# Shaping a minibinder against a deazaflavin-dependent nitroreductase

The target is a deazaflavin-dependent nitroreductase from Streptomyces.

Target sequence: MAGVLRRDLLLTTRGRKSGLLRRAALAYVRDEDAYVLTASNAGADRHPVWYLNMLATPEVTLQVGAATFPATARPATEAESARLWPEVVAAMPSYAAYRTATTREIPLVLVTPTGRAS

Starting binder: MRKIEIVLNIYPDTKKLYKVFVYLNLGTGIGTIQMRVLKKLSEKEILKKIKKVLKKKGFEVEKSFINFYHIYQ

Here is the predicted structure of the unmutated complex.
């Protein structure tokens, strides 16, 4: 059996403080052209670093499988989050507990390709 | 020996253990290895342990990104 998880991607963001590129591996679901990411930080009090980085610099890079391409990230709206959360939990059932473990809203992030894959 | 980049996601697992997901950028896709490490280990010690495992599999880690995820404070 191959050890590759098809539902994970690599997200490259620009470090908010350092200006250096940072990379995180994230589970995702699809919503049309967008990749839907969950900014859970496993229920902790603060947002994950990649989320803060993308808020400061929404131009990011995704690698999905062999394809790497530029993208733009934004937080999901309230309506988008309500629609998408059940799909996120269906794909990643352990995520259901994250919202009950924290008083913070756990943002969803929509990442949409902006250029051609290289 | 193949040079690769890895991304580590480190989560609490038990009272004394982290669960570590090691993501390998294989060019054709992303490989994943899961392992548990003692919480007493420093970040550097965790990375050293992972590099040793990957070397046995024929990989030399050229670049790494480490993401700690906290649960319950």
């Amino acid at each position: 059996m191959a050890g590759v998880l098809r539902r994970d991607l690599l997200l490259t963001t620009r470090g908010r403080k350092s200006g250096l590129l940072r990379r995180a591996a994230l589970a995702y679901v699809r919503d049309e052209d967008a990749y839907v990411l969950t900014a859970s930080n496993a229920g902790a009090d603060r947002h994950p670093v990649w989320y803060l980085n993308m808020l400061a610099t929404p131009e990011v890079t995704l690698q999905v499988g062999a394809a790497t391409f530029p993208a733009t990230a934004r937080p999901a709206t309230e309506a988008e989050s309500a629609r998408l959360w059940p799909e996120v939990v269906a794909a990643m059932p352990s995520y259901a507990a994250y919202r009950t473990a924290t008083t913070r809203e756990i943002p969803l992030v929509l990442v949409t390709p902006t250029g051609r894959a290289s | 020996m193949r040079k690769i980049e890895i991304v580590l996601n480190i989560y609490p697992d038990t009272k004394k253990l982290y669960k570590v997901f090691v993501y390998l950028n294989l060019g054709t896709g992303i490989g994943t290895i899961q392992m548990r490490v003692l919480k007493k280990l420093s970040e550097k010690e965790i990375l050293k342990k992972i590099k040793k495992v990957l070397k046995k599999k024929g990989f030399e880690v050229e670049k790494s990104f480490i993401n700690f995820y906290h649960i319950y404070q």

All structures and outcomes here are computed rather than measured, with each edit's effect inferred from the predicted interface.

## Round 1

The starting binder, our first template, receives N9→V and T32→Y. N9 hydrogen-bonds to the backbone of target A25, while T32 grazes target D8.

The variant is predicted to bind worse. V9 hardly reaches A25 and Y32 finds no lasting partner, although binder Y23 gains a hydrogen bond to target D8. One likely cost is that valine's side chain cannot hydrogen-bond.

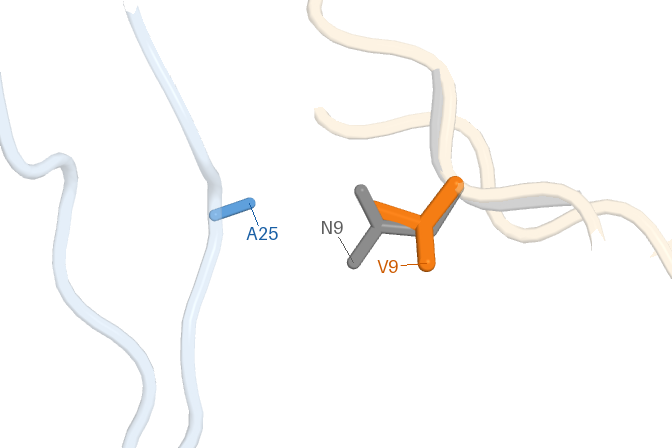
N9→V beside target A25, with the old side chain gray, the new one orange and the target blue. Each close-up shows one of several predicted models, with close polar atoms joined by dashes; some don't hold up in repeat predictions, and the text doesn't count them.

## Round 2

The edits are V7→W, G29→N and N67→Y. V7 rests against target R23 and A24, G29 skims target G65, and N67 touches A24 while hydrogen-bonding to R23's backbone.

Predicted binding is far worse. No reliable pose emerges, so it is only a guess that the large rings crowd a space suited to smaller residues.

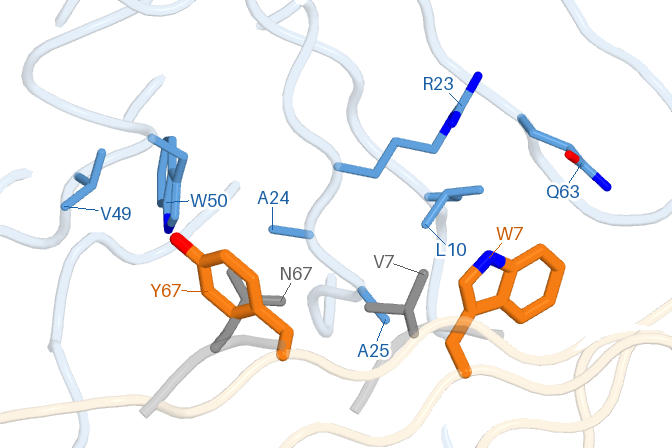
V7→W and N67→Y near target R23, A24 and A25.

## Round 3

Next come E5→K, L26→F and I30→L. E5 forms a salt bridge with target R23, L26 has no regular partner, and I30 lies against target L9 and L10.

This binder is predicted to bind far worse and cannot be placed with confidence. Putting a positive lysine beside R23 is a plausible cause, though the other edits may contribute.

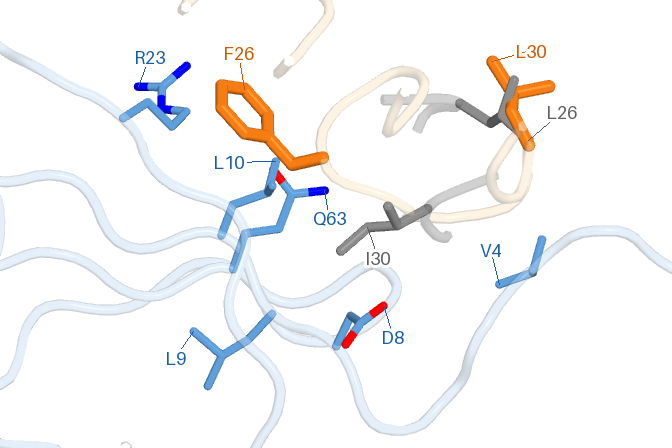
I30→L and L26→F, overlaid on the template's pose, near target L9, L10 and Q63.

## Round 4

N9→I and N67→Q replace the asparagines that bond to the backbones of target A25 and R23, respectively.

The pair is predicted to bind worse. The binder shifts: I9 leans on A25, Q67 bonds to A25's backbone, and binder E5 stops packing against R23. New contacts elsewhere apparently fail to make up for the original arrangement.

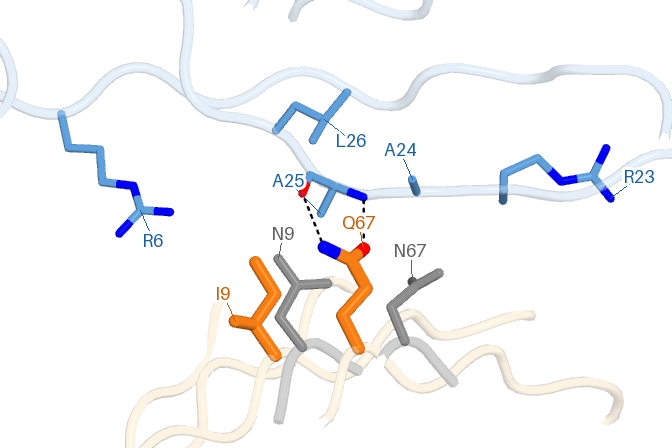
N67→Q and N9→I near target R23, A24 and A25.

## Round 5

E5→Q removes the charge that pairs with target R23, and G31→Y adds a ring at a position with no lasting target contact.

The prediction is for far worse binding. Q5 hydrogen-bonds to R23 but cannot form a salt bridge, and Y31 finds no partner. The lost charge may matter, as in round 3, or tyrosine may disturb its own strand.

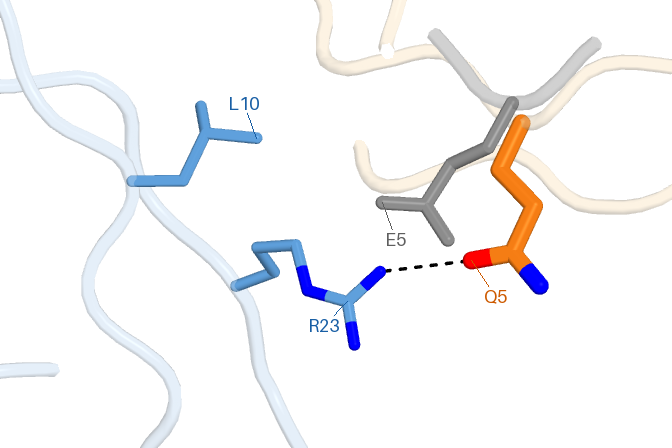
E5→Q with target L10 and R23.

## Round 6

This round combines G27→V, I50→V and Y72→N. Loop residue G27 brushes target A66, while I50 in the helix and Y72 near the chain's end make no consistent contact.

The variant is predicted to bind better and becomes the template. N72 settles against target A44 and D45, hydrogen-bonding to D45's backbone and side chain. V27 still only brushes A66, and V50 stays out of contact. A small amide suiting this target loop is the likeliest explanation, though no variant isolates it.

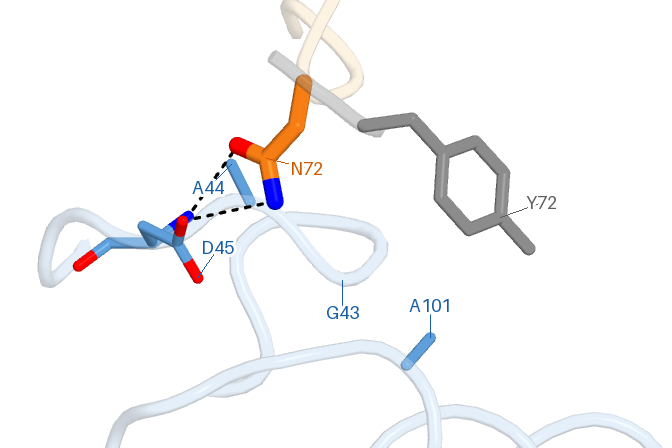
Y72→N near target G43, A44 and D45.

## Round 7

V27→K changes the residue skimming target A66, and I30→Q changes one that now rests on target L9, L10 and Q63.

Binding is predicted to be worse. K27 remains marginal. Q30 keeps L10 and bonds to the backbone of target G65, but gives up L9 and Q63. This leucine patch probably prefers a nonpolar partner.

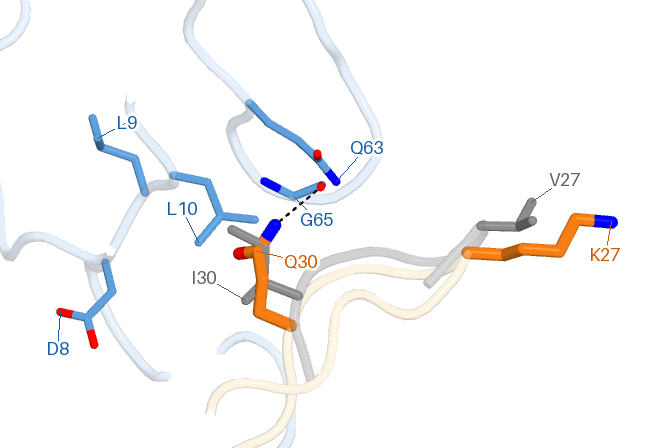
I30→Q and V27→K near target L9, L10, Q63 and G65.

## Round 8

F65→W and N67→D share a binder strand. F65 lies along target R22 and R23, and N67 bonds to R23's backbone.

Together they are predicted to improve binding, and both enter the template. W65 keeps the arginine contacts and adds a hydrogen bond to the backbone of target L21, while D67 forms a salt bridge with R22. The indole's hydrogen bond, the complementary charge or both could account for the gain.

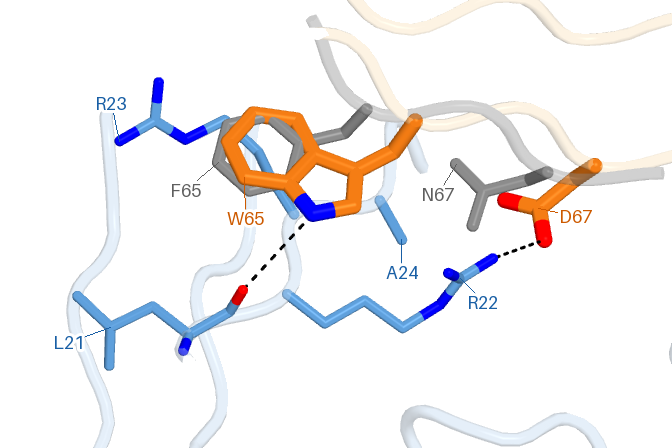
F65→W and N67→D with target L21 through A24.

## Round 9

W65→Y replaces the ring that meets target L21, R22 and R23. H70→G removes a loop side chain that scarcely reaches target A44.

The result is predicted to bind better and is carried forward. Y65 still covers the arginines without the L21 bond, and G70's backbone hydrogen-bonds to the backbone and side chain of target N41. Glycine's flexibility may let the loop approach N41, though the contributions of the two edits cannot be separated.

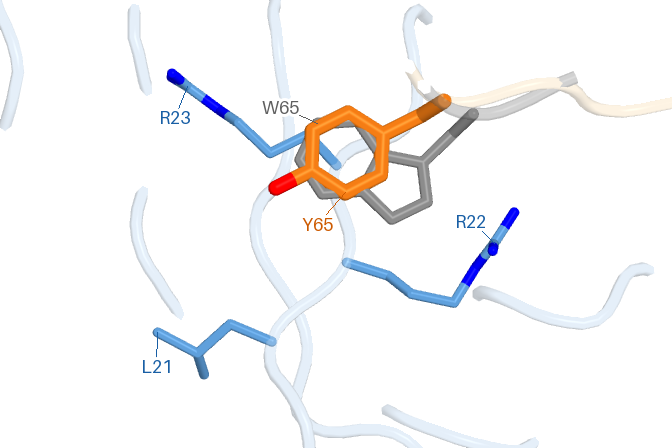
W65→Y beside target L21, R22 and R23.

## Round 10

The edits are N9→R, at the hydrogen bond to target A25's backbone, and I71→W, at a faint contact with target A44.

Far worse binding is predicted. R9 preserves the bond and W71 remains peripheral, but neighboring binder N72 loses its hold on target A44 and D45. Added bulk at either position may displace the binder's tail.

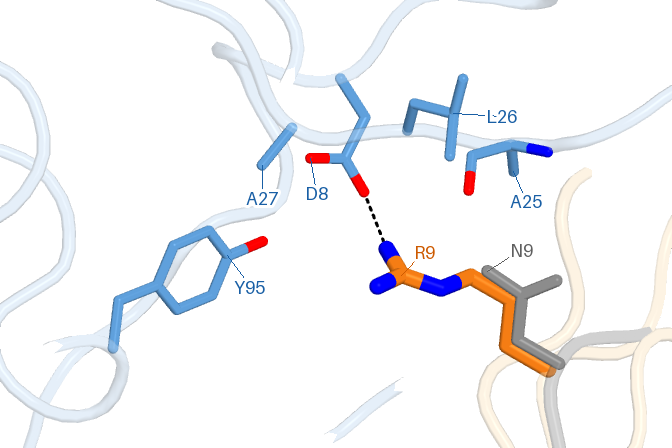
N9→R near target D8, A25 and L26.

## Round 11

G29→L and Q73→M alter light contacts: G29 with target G65 and A66, and Q73 with target R46.

The variant is predicted to bind far worse, with no dependable pose to explain why. Round 2 also replaces G29 and fares similarly, hinting that this position needs glycine's size or flexibility.

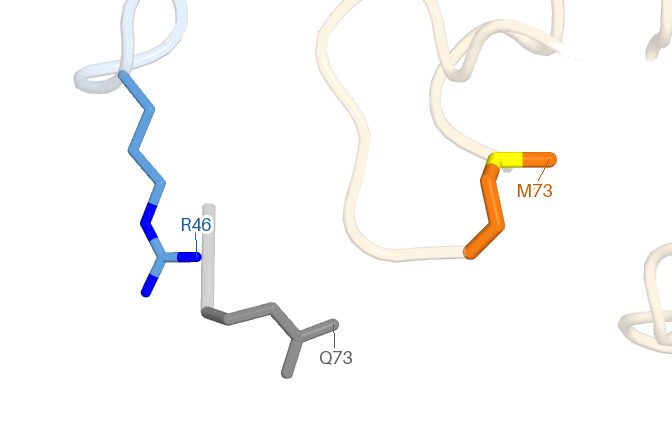
Q73→M, overlaid on the template's pose, beside target R46.

## Round 12

D67→A shortens the residue paired with target R22, and N72→G removes the side chain at target A44 and D45.

This design is predicted to bind worse. Neither new residue keeps a stable contact, which suggests that the salt bridge, the D45 hydrogen bonds or both are useful.

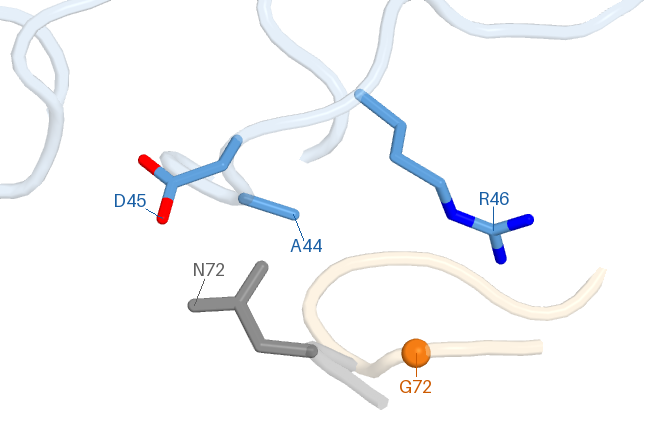
N72→G near target A44, D45 and R46.

## Round 13

Here I66→Y accompanies Y69→L. I66's backbone hydrogen-bonds to target R22, and Y69 sits against target N41.

Predicted binding worsens. Y66 only grazes R22, and L69 only grazes target N41 and A42. Binder N25 also loses target L10 and Q63, so the edits may alter how the whole sheet sits.

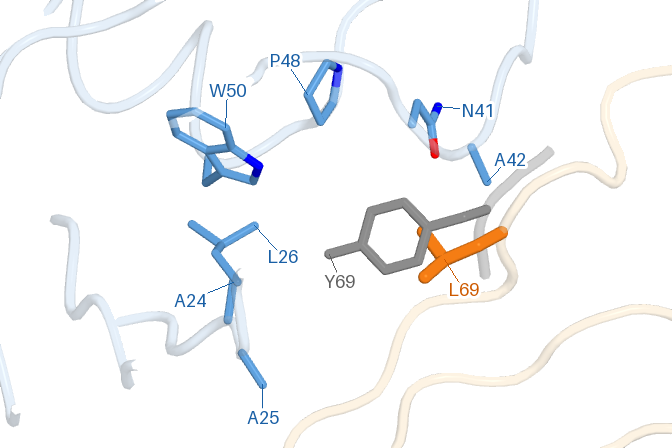
Y69→L near target N41, A42, P48 and W50.

## Round 14

Y65→W changes the ring lying on target R22 and R23, while Y69→V replaces the one against target N41.

The combination is predicted to bind worse. W65 retains the arginines, and V69 touches target N41 and A42, but binder Y11 loses A42. Since tryptophan is tolerated in round 8, suspicion falls more on losing the ring at 69.

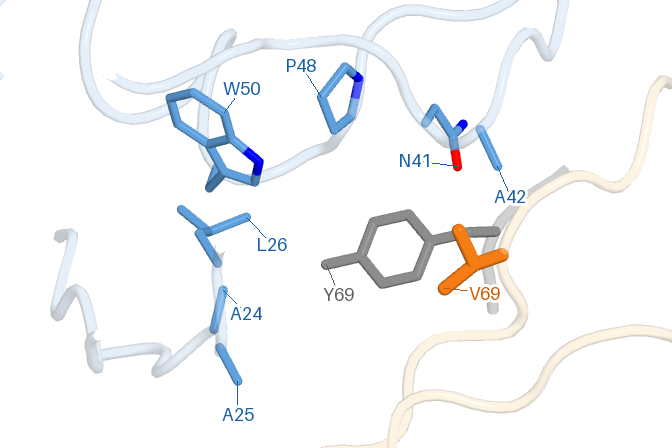
Y69→V near target N41, A42, P48 and W50.

## Round 15

E5→D shortens the acid paired with target R23. Y23→E replaces a binder ring resting on target D8 and A25.

The variant is predicted to bind far worse, and its placement is uncertain. Binder E23 may repel D8, and D5 may be too short to reach the arginine.

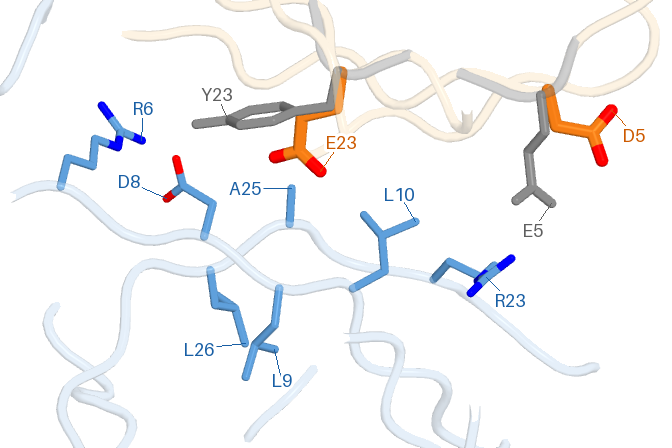
Y23→E and E5→D, overlaid on the template's pose, near target D8, R23 and A25.

## Round 16

G31→D adds charge at a position without a regular target partner, and Y65→F removes the hydroxyl from the ring on target R22 and R23.

Predicted binding is about the same, and the template stays. F65 keeps both arginine contacts, while D31 engages nothing consistently. The ring at 65 seems to matter more than its hydroxyl.

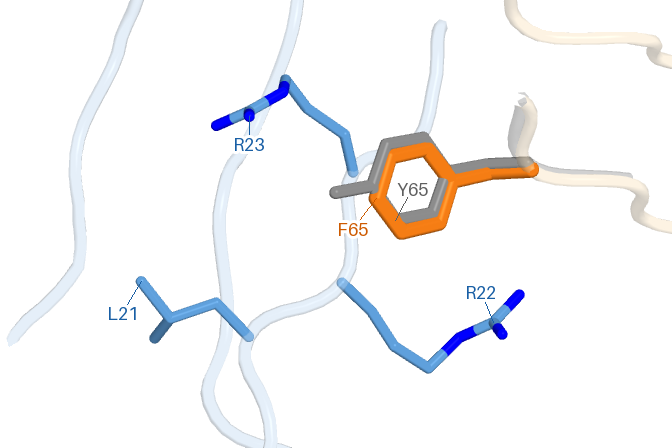
Y65→F beside target L21, R22 and R23.

## What the target wants

The best design is the template from round 9, predicted to bind far better than the start. Its net edits are G27→V, I50→V, F65→Y, N67→D, H70→G and Y72→N.

Final binder: MRKIEIVLNIYPDTKKLYKVFVYLNLVTGIGTIQMRVLKKLSEKEILKKVKKVLKKKGFEVEKSYIDFYGINQ

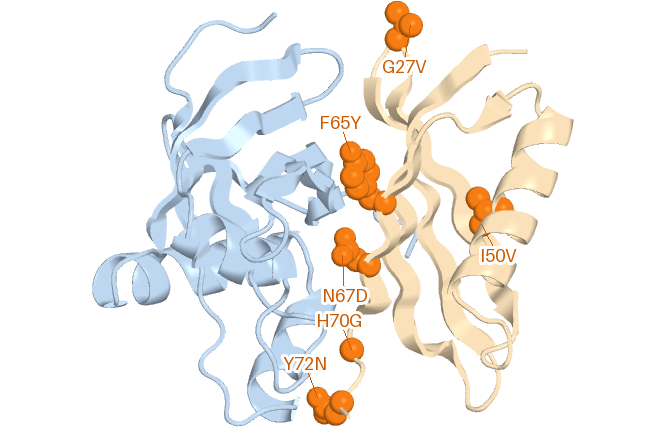
The final complex, with the target pale blue, the binder pale orange and side chains that differ from the start as orange spheres.

Because every round combines edits, preferences at single positions remain inferences. Around target R22 and R23, the predictions favor an aromatic ring at binder position 65 and the acids E5 and D67. Along the target loop from N41 to D45, they favor binder Y69 for packing, a flexible G70 and a small, hydrogen-bonding N72. Elsewhere they favor a compact V7 and an amide at N9 against target A24 and A25, the ring of binder Y23 beside target D8, and a nonpolar I30 on target L9 and L10.

The predictions disfavor variants that add bulk at binder positions 7, 29 or 71, remove the charge at 5, put an acid at 23, or trade N9 or Y69 for aliphatic side chains.